Substitutions in a nanobody against a soybean Fe-S protein

The target is the Fe-S metabolism associated domain-containing protein from Glycine subgen. Soja: MFYLITMTNNALLTTSSFSSAKFSLFRKPNTFTINSNILCSESKLAHKLTSLTSEFTSLTQPIDRVKRLLHYASLLPHFADNERIPANRVGGCASQVWVVAEVDERRRMRFRADSDSEISKGFCWCLVWILDGAKPEEVLSVHRDDLANINVGLGMSLKAHSRTNTWHNVLFSMQTAAKGFLL

The starting binder is a nanobody, numbered sequentially along its chain: QVQLVESGGGSVQAGGSLRLSCAASGRTISLYFVAWFRQAPGKERENVAVINGGGGRTYYAESVKGRFTISRDNAKNTVYLQMNSLKPEDTAVYYCAARRYYSKNYGSPEVYSYWGQGTQVTVSS

Predicted structure:
Amino acid sequence: MFYLITMTNNALLTTSSFSSAKFSLFRKPNTFTINSNILCSESKLAHKLTSLTSEFTSLTQPIDRVKRLLHYASLLPHFADNERIPANRVGGCASQVWVVAEVDERRRMRFRADSDSEISKGFCWCLVWILDGAKPEEVLSVHRDDLANINVGLGMSLKAHSRTNTWHNVLFSMQTAAKGFLL
Amino acid sequence: QVQLVESGGGSVQAGGSLRLSCAASGRTISLYFVAWFRQAPGKERENVAVINGGGGRTYYAESVKGRFTISRDNAKNTVYLQMNSLKPEDTAVYYCAARRYYSKNYGSPEVYSYWGQGTQVTVSS
Repeated sequence: MFYLITMTNNALLTTSSFSSAKFSLFRKPNTFTINSNILCSESKLAHKLTSLTSEFTSLTQPIDRVKRLLHYASLLPHFADNERIPANRVGGCASQVWVVAEVDERRRMRFRADSDSEISKGFCWCLVWILDGAKPEEVLSVHRDDLANINVGLGMSLKAHSRTNTWHNVLFSMQTAAKGFLL
Repeated sequence: QVQLVESGGGSVQAGGSLRLSCAASGRTISLYFVAWFRQAPGKERENVAVINGGGGRTYYAESVKGRFTISRDNAKNTVYLQMNSLKPEDTAVYYCAARRYYSKNYGSPEVYSYWGQGTQVTVSS
């Protein structure tokens, strides 16, 4: 559940009086608020990417990275049953993965994803969190190597080889969709 | 809530040209992928061309490349299919279809949510 994100959007200025609230959702650490000074001239996508990469890098044990992915899997929003169809299926994944993509009136990408695998749901959550709301061009600017620390650590905890890596195939699918929305 | 109405069909001799229009109402389709399909008697419906919302991305069936051009005018909420160098094999009912979400299967009829009623194109020898 993204309850804390919704609260922080309105309550950043007012929660200074509520800073002692120990809301311990294992959602993104509050380091996100530290990055407000960094975001003055950078895209939101670049900030999210850096934040998530740093988070997983700080989890030095592979089991802790797996546990964090499982936590993120529990946060993945509801996915409509009637959208689990072949047209939305991501190719090349060992598990079943579905992605739905559209663009809003401001040309910001809107992604939804799901999987029948909890680890794959965790990958989906991370990619959706990074890429949702970005312009198509920004989605295309992400390189697989920008996510190497997350990918490498998670690959060691998963039995998948790099060419069957769900993370890579989901990113590629989302970028392919973004190409469809270029002007 | 999107209605699509095709127009511009008719009869023409081989080598001739026709321009089909797909007028949308109910909502703007400026963000939608729009496709032309055709169906000859006794055959399955096949994709002819696809255009993205901005108009910068187009796709064509091999059988029509170089002869057909899909385009759109988002101010008029209309998509066009210019058909040149027509052949008797192009005889079919032509349908306009629209979809908002991206699909890797953009050539498959089942991924499109909205359809027009079709317009007949007949090319005589």

Every structure and binding effect here is a model's prediction, presumably a reasonable guess, and none has been measured.

Each round is compared with the parent, the best design so far. What does changing the binder's tyrosine 102 to tryptophan, in CDR3, do to target engagement? Probably nothing, so the parent stays. Both residues form a backbone hydrogen bond with target Ala101 and rest against Thr176, Ala177 and Phe181 on a target helix. The larger ring fits but finds no new partner.

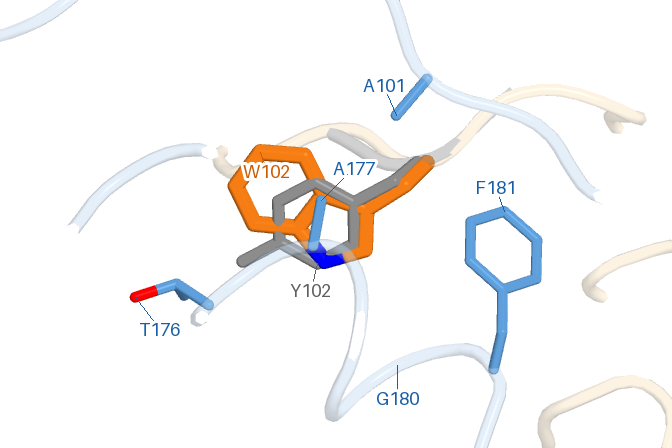
Tyrosine 102 to tryptophan near target Ala101, Thr176, Ala177 and Phe181, with the old side chain gray, the new one orange and the target blue. The close-ups each come from a single predicted structure, whose polar contacts are dashed; only those that persist from model to model count as bonds in the text.

Does glycine 54 to valine, in CDR2, make predicted binding stronger or weaker? Weaker, and it is dropped. The glycine only grazes target Leu183, and with valine the model cannot place the binder reliably. The loop may need glycine's small size or backbone freedom.

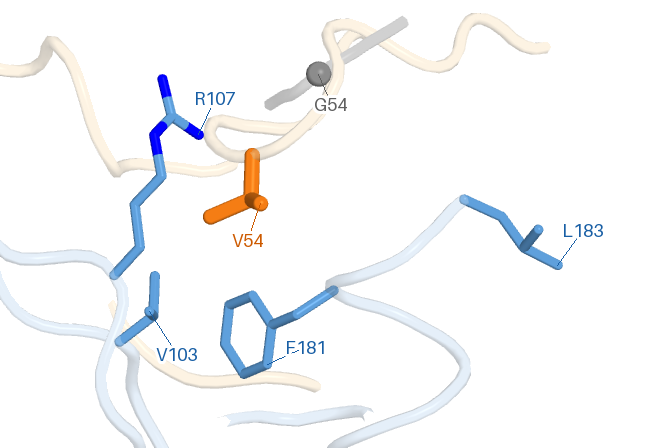
Glycine 54 to valine, with target Val103, Phe181 and Leu183.

Is a variant combining tyrosine 102 to tryptophan with tyrosine 106 to phenylalanine, both in CDR3, predicted to bind more tightly? Yes, far more tightly, and it becomes the parent. Binder Trp102 keeps the tyrosine's contacts, while residue 106 has no consistent target contact before or after. Since tryptophan alone was neutral, Phe106 seems to matter, by itself or together with it. The contacts do not explain the gain.

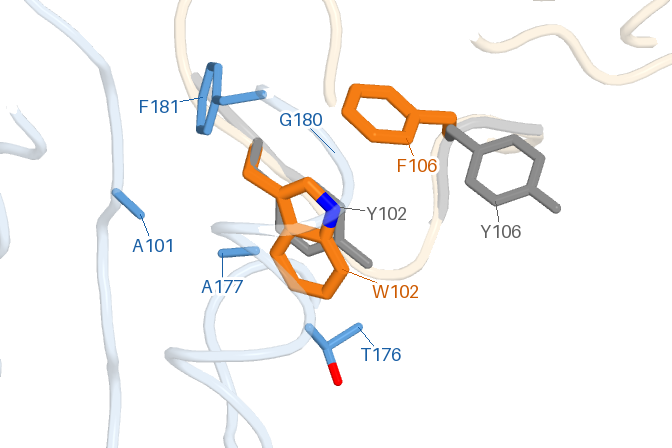
Tyrosine 102 to tryptophan and tyrosine 106 to phenylalanine, with target Ala101, Thr176, Ala177 and Phe181.

With asparagine 52 to aspartate in CDR2 and tyrosine 101 to phenylalanine in CDR3, should the binder be tighter or looser? Far looser, by prediction, and both are discarded. In the parent, binder Asn52 hydrogen-bonds to the backbone of target Gly180 and Leu182, and binder Tyr101 lies against target Val100 and Glu102. The variant has no dependable placement. Aspartate cannot donate hydrogen bonds as asparagine does, and phenylalanine lacks a hydroxyl, but their effects cannot be separated.

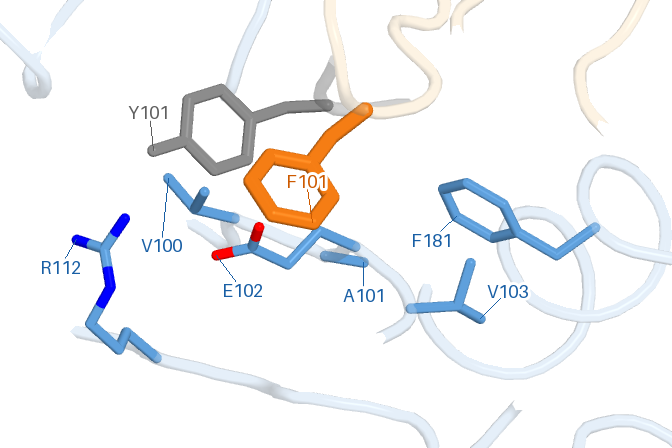
Tyrosine 101 to phenylalanine, laid onto the earlier design's pose, with target Val100, Glu102 and Arg112.

Does asparagine 52 to threonine raise, lower or preserve predicted binding? It lowers it sharply, and the parent stands. The model no longer settles on a complex. Threonine is polar, but it is shorter and branched, and probably cannot reproduce the amide's bonds to the backbone of target Gly180 and Leu182.

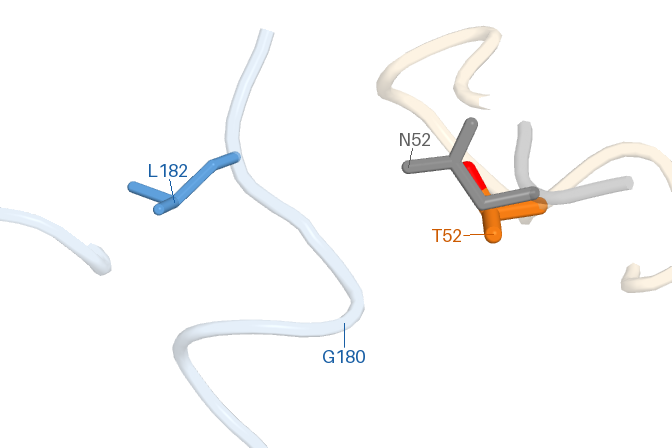
Asparagine 52 to threonine, with target Gly180 and Leu182.

Is expected binding lower or higher after glycine 56 to alanine, in CDR2, and tyrosine 101 to glutamate? Much lower, so neither is kept. Binder Gly56 had brushed target Leu183, and the variant's position is now uncertain. Alanine might strain the loop, or the new glutamate might repel target Glu102, which the tyrosine had touched. Either could be responsible.

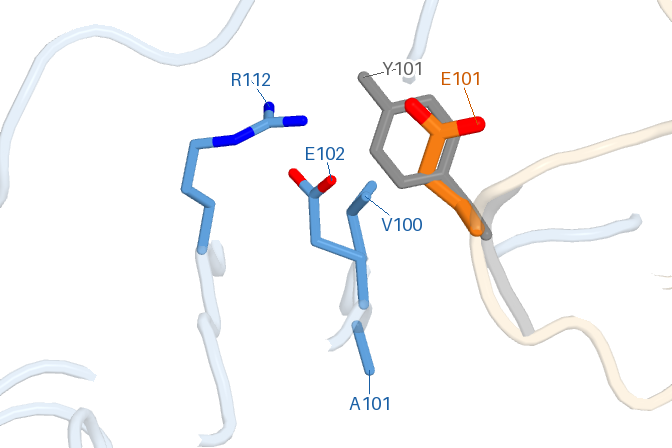
Tyrosine 101 to glutamate, laid onto the earlier design's pose, with target Val100, Glu102 and Arg112.

What follows for target engagement from tyrosine 101 to phenylalanine together with tryptophan 102 to tyrosine? Probably much weaker engagement, and the parent is retained. These neighbors had touched the target's strand at Val100 to Glu102 and its helix at Thr176, Ala177 and Phe181, but no trustworthy arrangement now emerges. Phe101 has appeared in two unfavorable pairs, yet undoing Trp102 may also remove a benefit shared with Phe106, so the cause remains open.

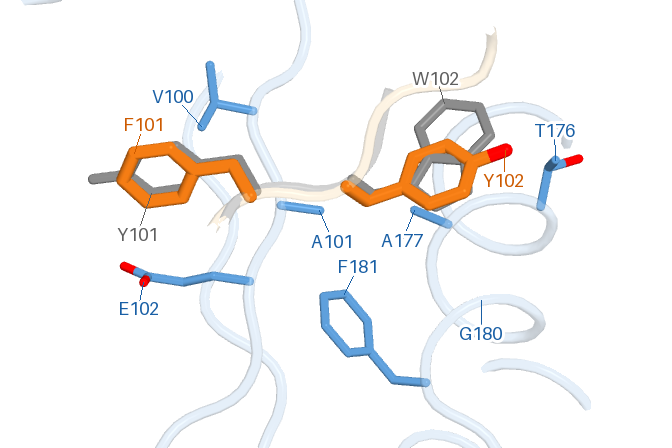
Tryptophan 102 to tyrosine and tyrosine 101 to phenylalanine, with target Val100, Glu102, Thr176, Ala177 and Phe181.

Which word suits the predicted binding after tyrosine 101 to proline, stronger or weaker? Weaker, by a wide margin, and it is set aside. The model cannot locate the binder with confidence. Beyond removing the ring that met target Val100 and Glu102, proline restricts the backbone, which may disturb the adjacent bond between binder Trp102 and target Ala101.

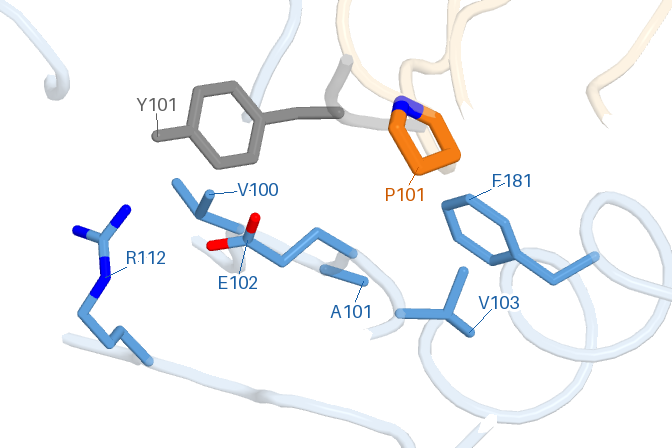
Tyrosine 101 to proline, laid onto the earlier design's pose, with target Val100, Ala101 and Glu102.

Does arginine 100 to methionine, in CDR3, give tighter modelled binding? No, it is far weaker, and arginine stays. The arginine forms a salt bridge with target Glu102 and a hydrogen bond to the backbone of target Val103. Methionine is long but has neither the charge nor the donor groups, which plausibly explains why no reliable complex appears.

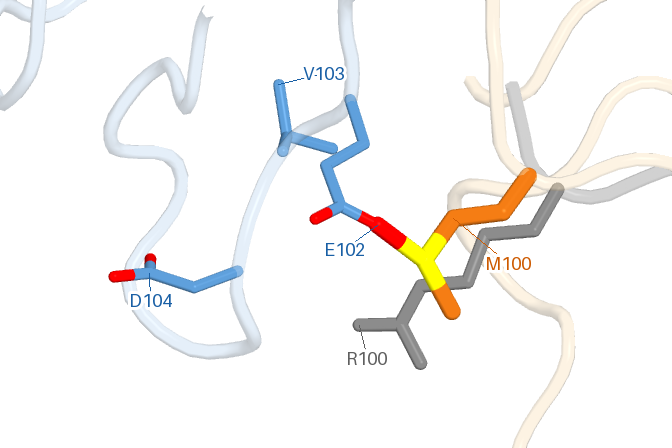
Arginine 100 to methionine, with target Glu102, Val103 and Asp104.

Is the binder predicted to be tighter or looser with lysine 104 to proline, in CDR3? Tighter, and this is the new parent. Lysine's hydrogen bond to the backbone of target Arg89 gives way to proline nestling against target Asn88 and Arg89, and the binder shifts. Its Trp102 now also presses on target Ala101, its Ser103 hydrogen-bonds to target Asn88, and its Asn105 bonds backbone to backbone with target Ala87. Binder Arg57 loses a hydrogen bond to the backbone of target Lys179. Proline may hold CDR3 in a shape that suits this surface.

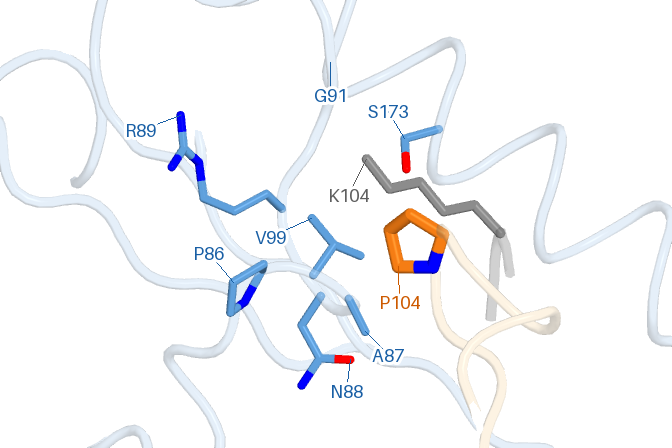
Lysine 104 to proline, with target Ala87, Asn88 and Arg89.

Will serine 103 to tyrosine, in CDR3, raise, lower or preserve binding? It is predicted to lower it greatly, and serine remains. The ring leans on target Asn88 and Val100, but the hydrogen bond to Asn88 is gone. A small polar group seems to be worth more here than added contact area.

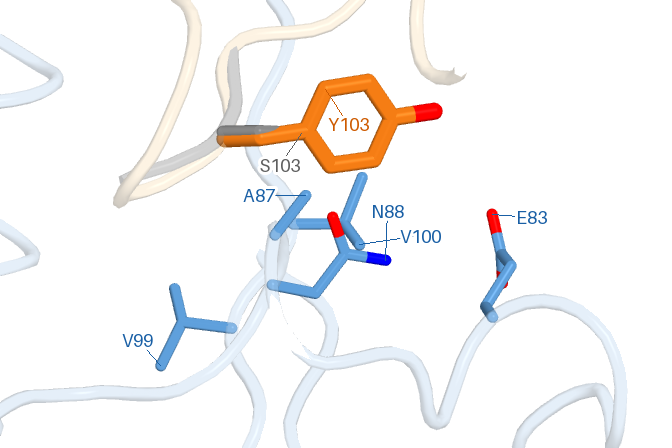
Serine 103 to tyrosine, with target Asn88, Val99 and Val100.

Is computed binding lower or higher after phenylalanine 33 to tyrosine, in CDR1? Far lower, so the parent is unchanged. The phenylalanine sits against target Gly180 and Phe181, whereas the variant cannot be placed with any certainty. The added hydroxyl may lack room or a bonding partner on this nonpolar patch.

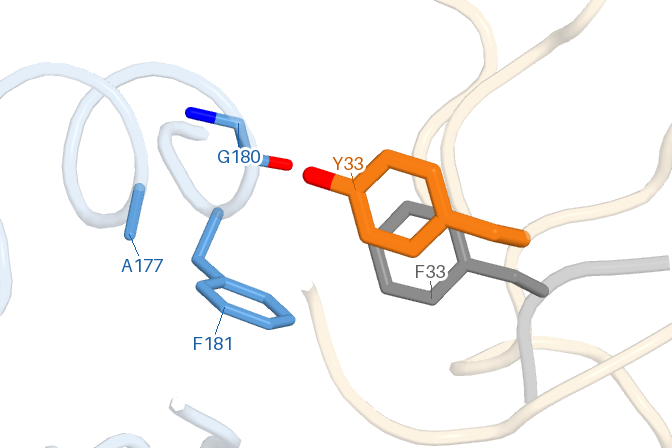
Phenylalanine 33 to tyrosine, with target Ala177, Gly180 and Phe181.

How does tyrosine 101 to serine affect target engagement? Probably much stronger engagement, and the variant takes over as parent. The ring's contact with target Val100 and Glu102 is exchanged for a hydrogen bond to Glu102. An aromatic ring is therefore dispensable here. A short hydroxyl side chain appears to suit the acid, without proline's backbone restriction or glutamate's negative charge.

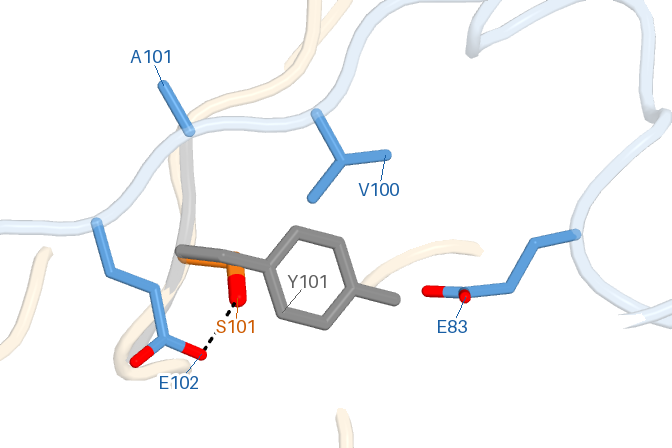
Tyrosine 101 to serine, with target Val100, Ala101 and Glu102.

Should serine 103 to arginine with asparagine 105 to phenylalanine, both in CDR3, bind more strongly or more weakly? Much more weakly, in the model, and both are rejected. Binder Ser103 had bonded to target Asn88, and binder Asn105 had lain against target Ala87, bonding to its backbone. No well-defined complex remains. The larger side chains may crowd this stretch, though neither can be blamed individually.

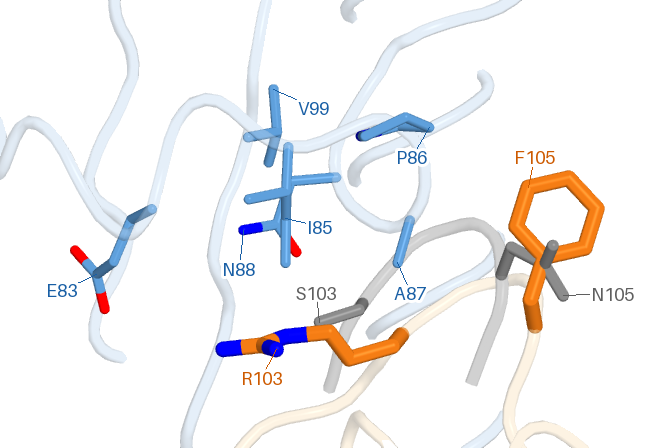
Serine 103 to arginine and asparagine 105 to phenylalanine, with target Ile85, Ala87 and Asn88.

Is the glycine 56 to aspartate variant expected to bind more tightly than the parent? No, far more weakly, and glycine stays. The faint contact moves from target Leu183 to Leu182. Binder Arg57 regains its bond to target Lys179 and rests against it, and binder Ser103 bonds to the backbone of target Ala87. However, binder Leu31 leaves target Glu105, and binder Asn52 loses its bond to target Leu182. A charged side chain beside these leucines may unsettle CDR2.

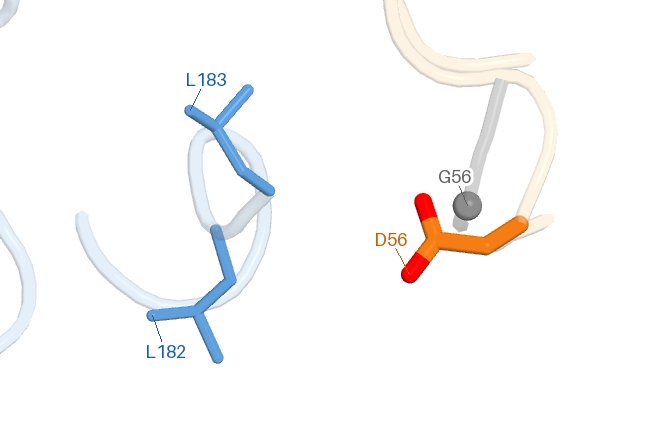
Glycine 56 to aspartate, with target Leu182 and Leu183.

Does serine 101 to arginine make a tighter or a looser binder? Looser, by prediction, so serine is kept. Arginine forms a salt bridge with target Glu83 and touches target Val100, but gives up the hydrogen bond to target Glu102 and approaches the like charge of target Arg112. Those costs apparently outweigh the new bridge.

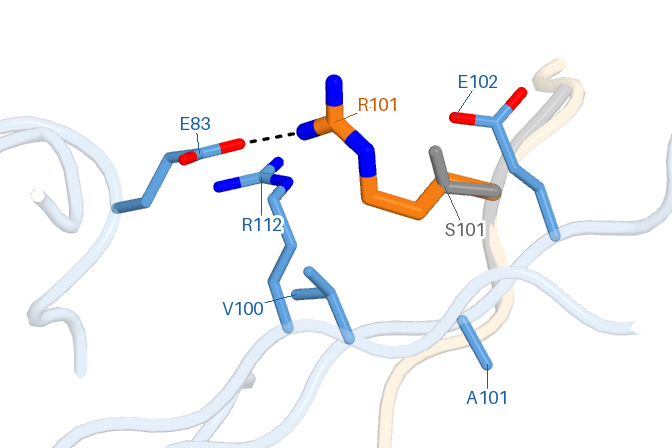
Serine 101 to arginine, with target Glu83, Val100, Glu102 and Arg112.

The best design overall carries Ser101, Trp102, Pro104 and Phe106, and is predicted to bind far better than the starting nanobody, with a confidently modelled interface: QVQLVESGGGSVQAGGSLRLSCAASGRTISLYFVAWFRQAPGKERENVAVINGGGGRTYYAESVKGRFTISRDNAKNTVYLQMNSLKPEDTAVYYCAARRSWSPNFGSPEVYSYWGQGTQVTVSS

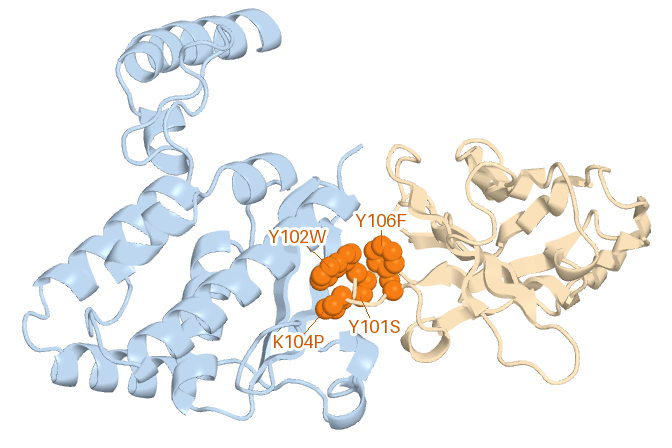
The final complex, with the target pale blue, the binder pale orange and side chains that differ from the start as orange spheres.

The predictions favor a binder whose CDR3 carries most of the interface. At the target's strand, they favor Arg100, which in the final design bonds to the Val103 backbone and lies against Glu102 without the earlier salt bridge, and a small hydroxyl at binder position 101 for that same glutamate. Binder position 102 suits a large aromatic reaching the target helix from Ser173 to Phe181, with tryptophan favored in company with Phe106. Against target Ala87 to Arg89, the preferred binder residues are a small polar Ser103, a rigid Pro104 and the backbone-bonded Asn105.

Outside CDR3, the predictions favor a nonpolar ring at binder position 33 against target Gly180 and Phe181, an amide at 52 for the nearby target backbone, and glycines at 54 and 56. They disfavor enlarging those glycines, adding a hydroxyl at 33, replacing Arg100 with methionine, bulk at 103, and proline or arginine at 101.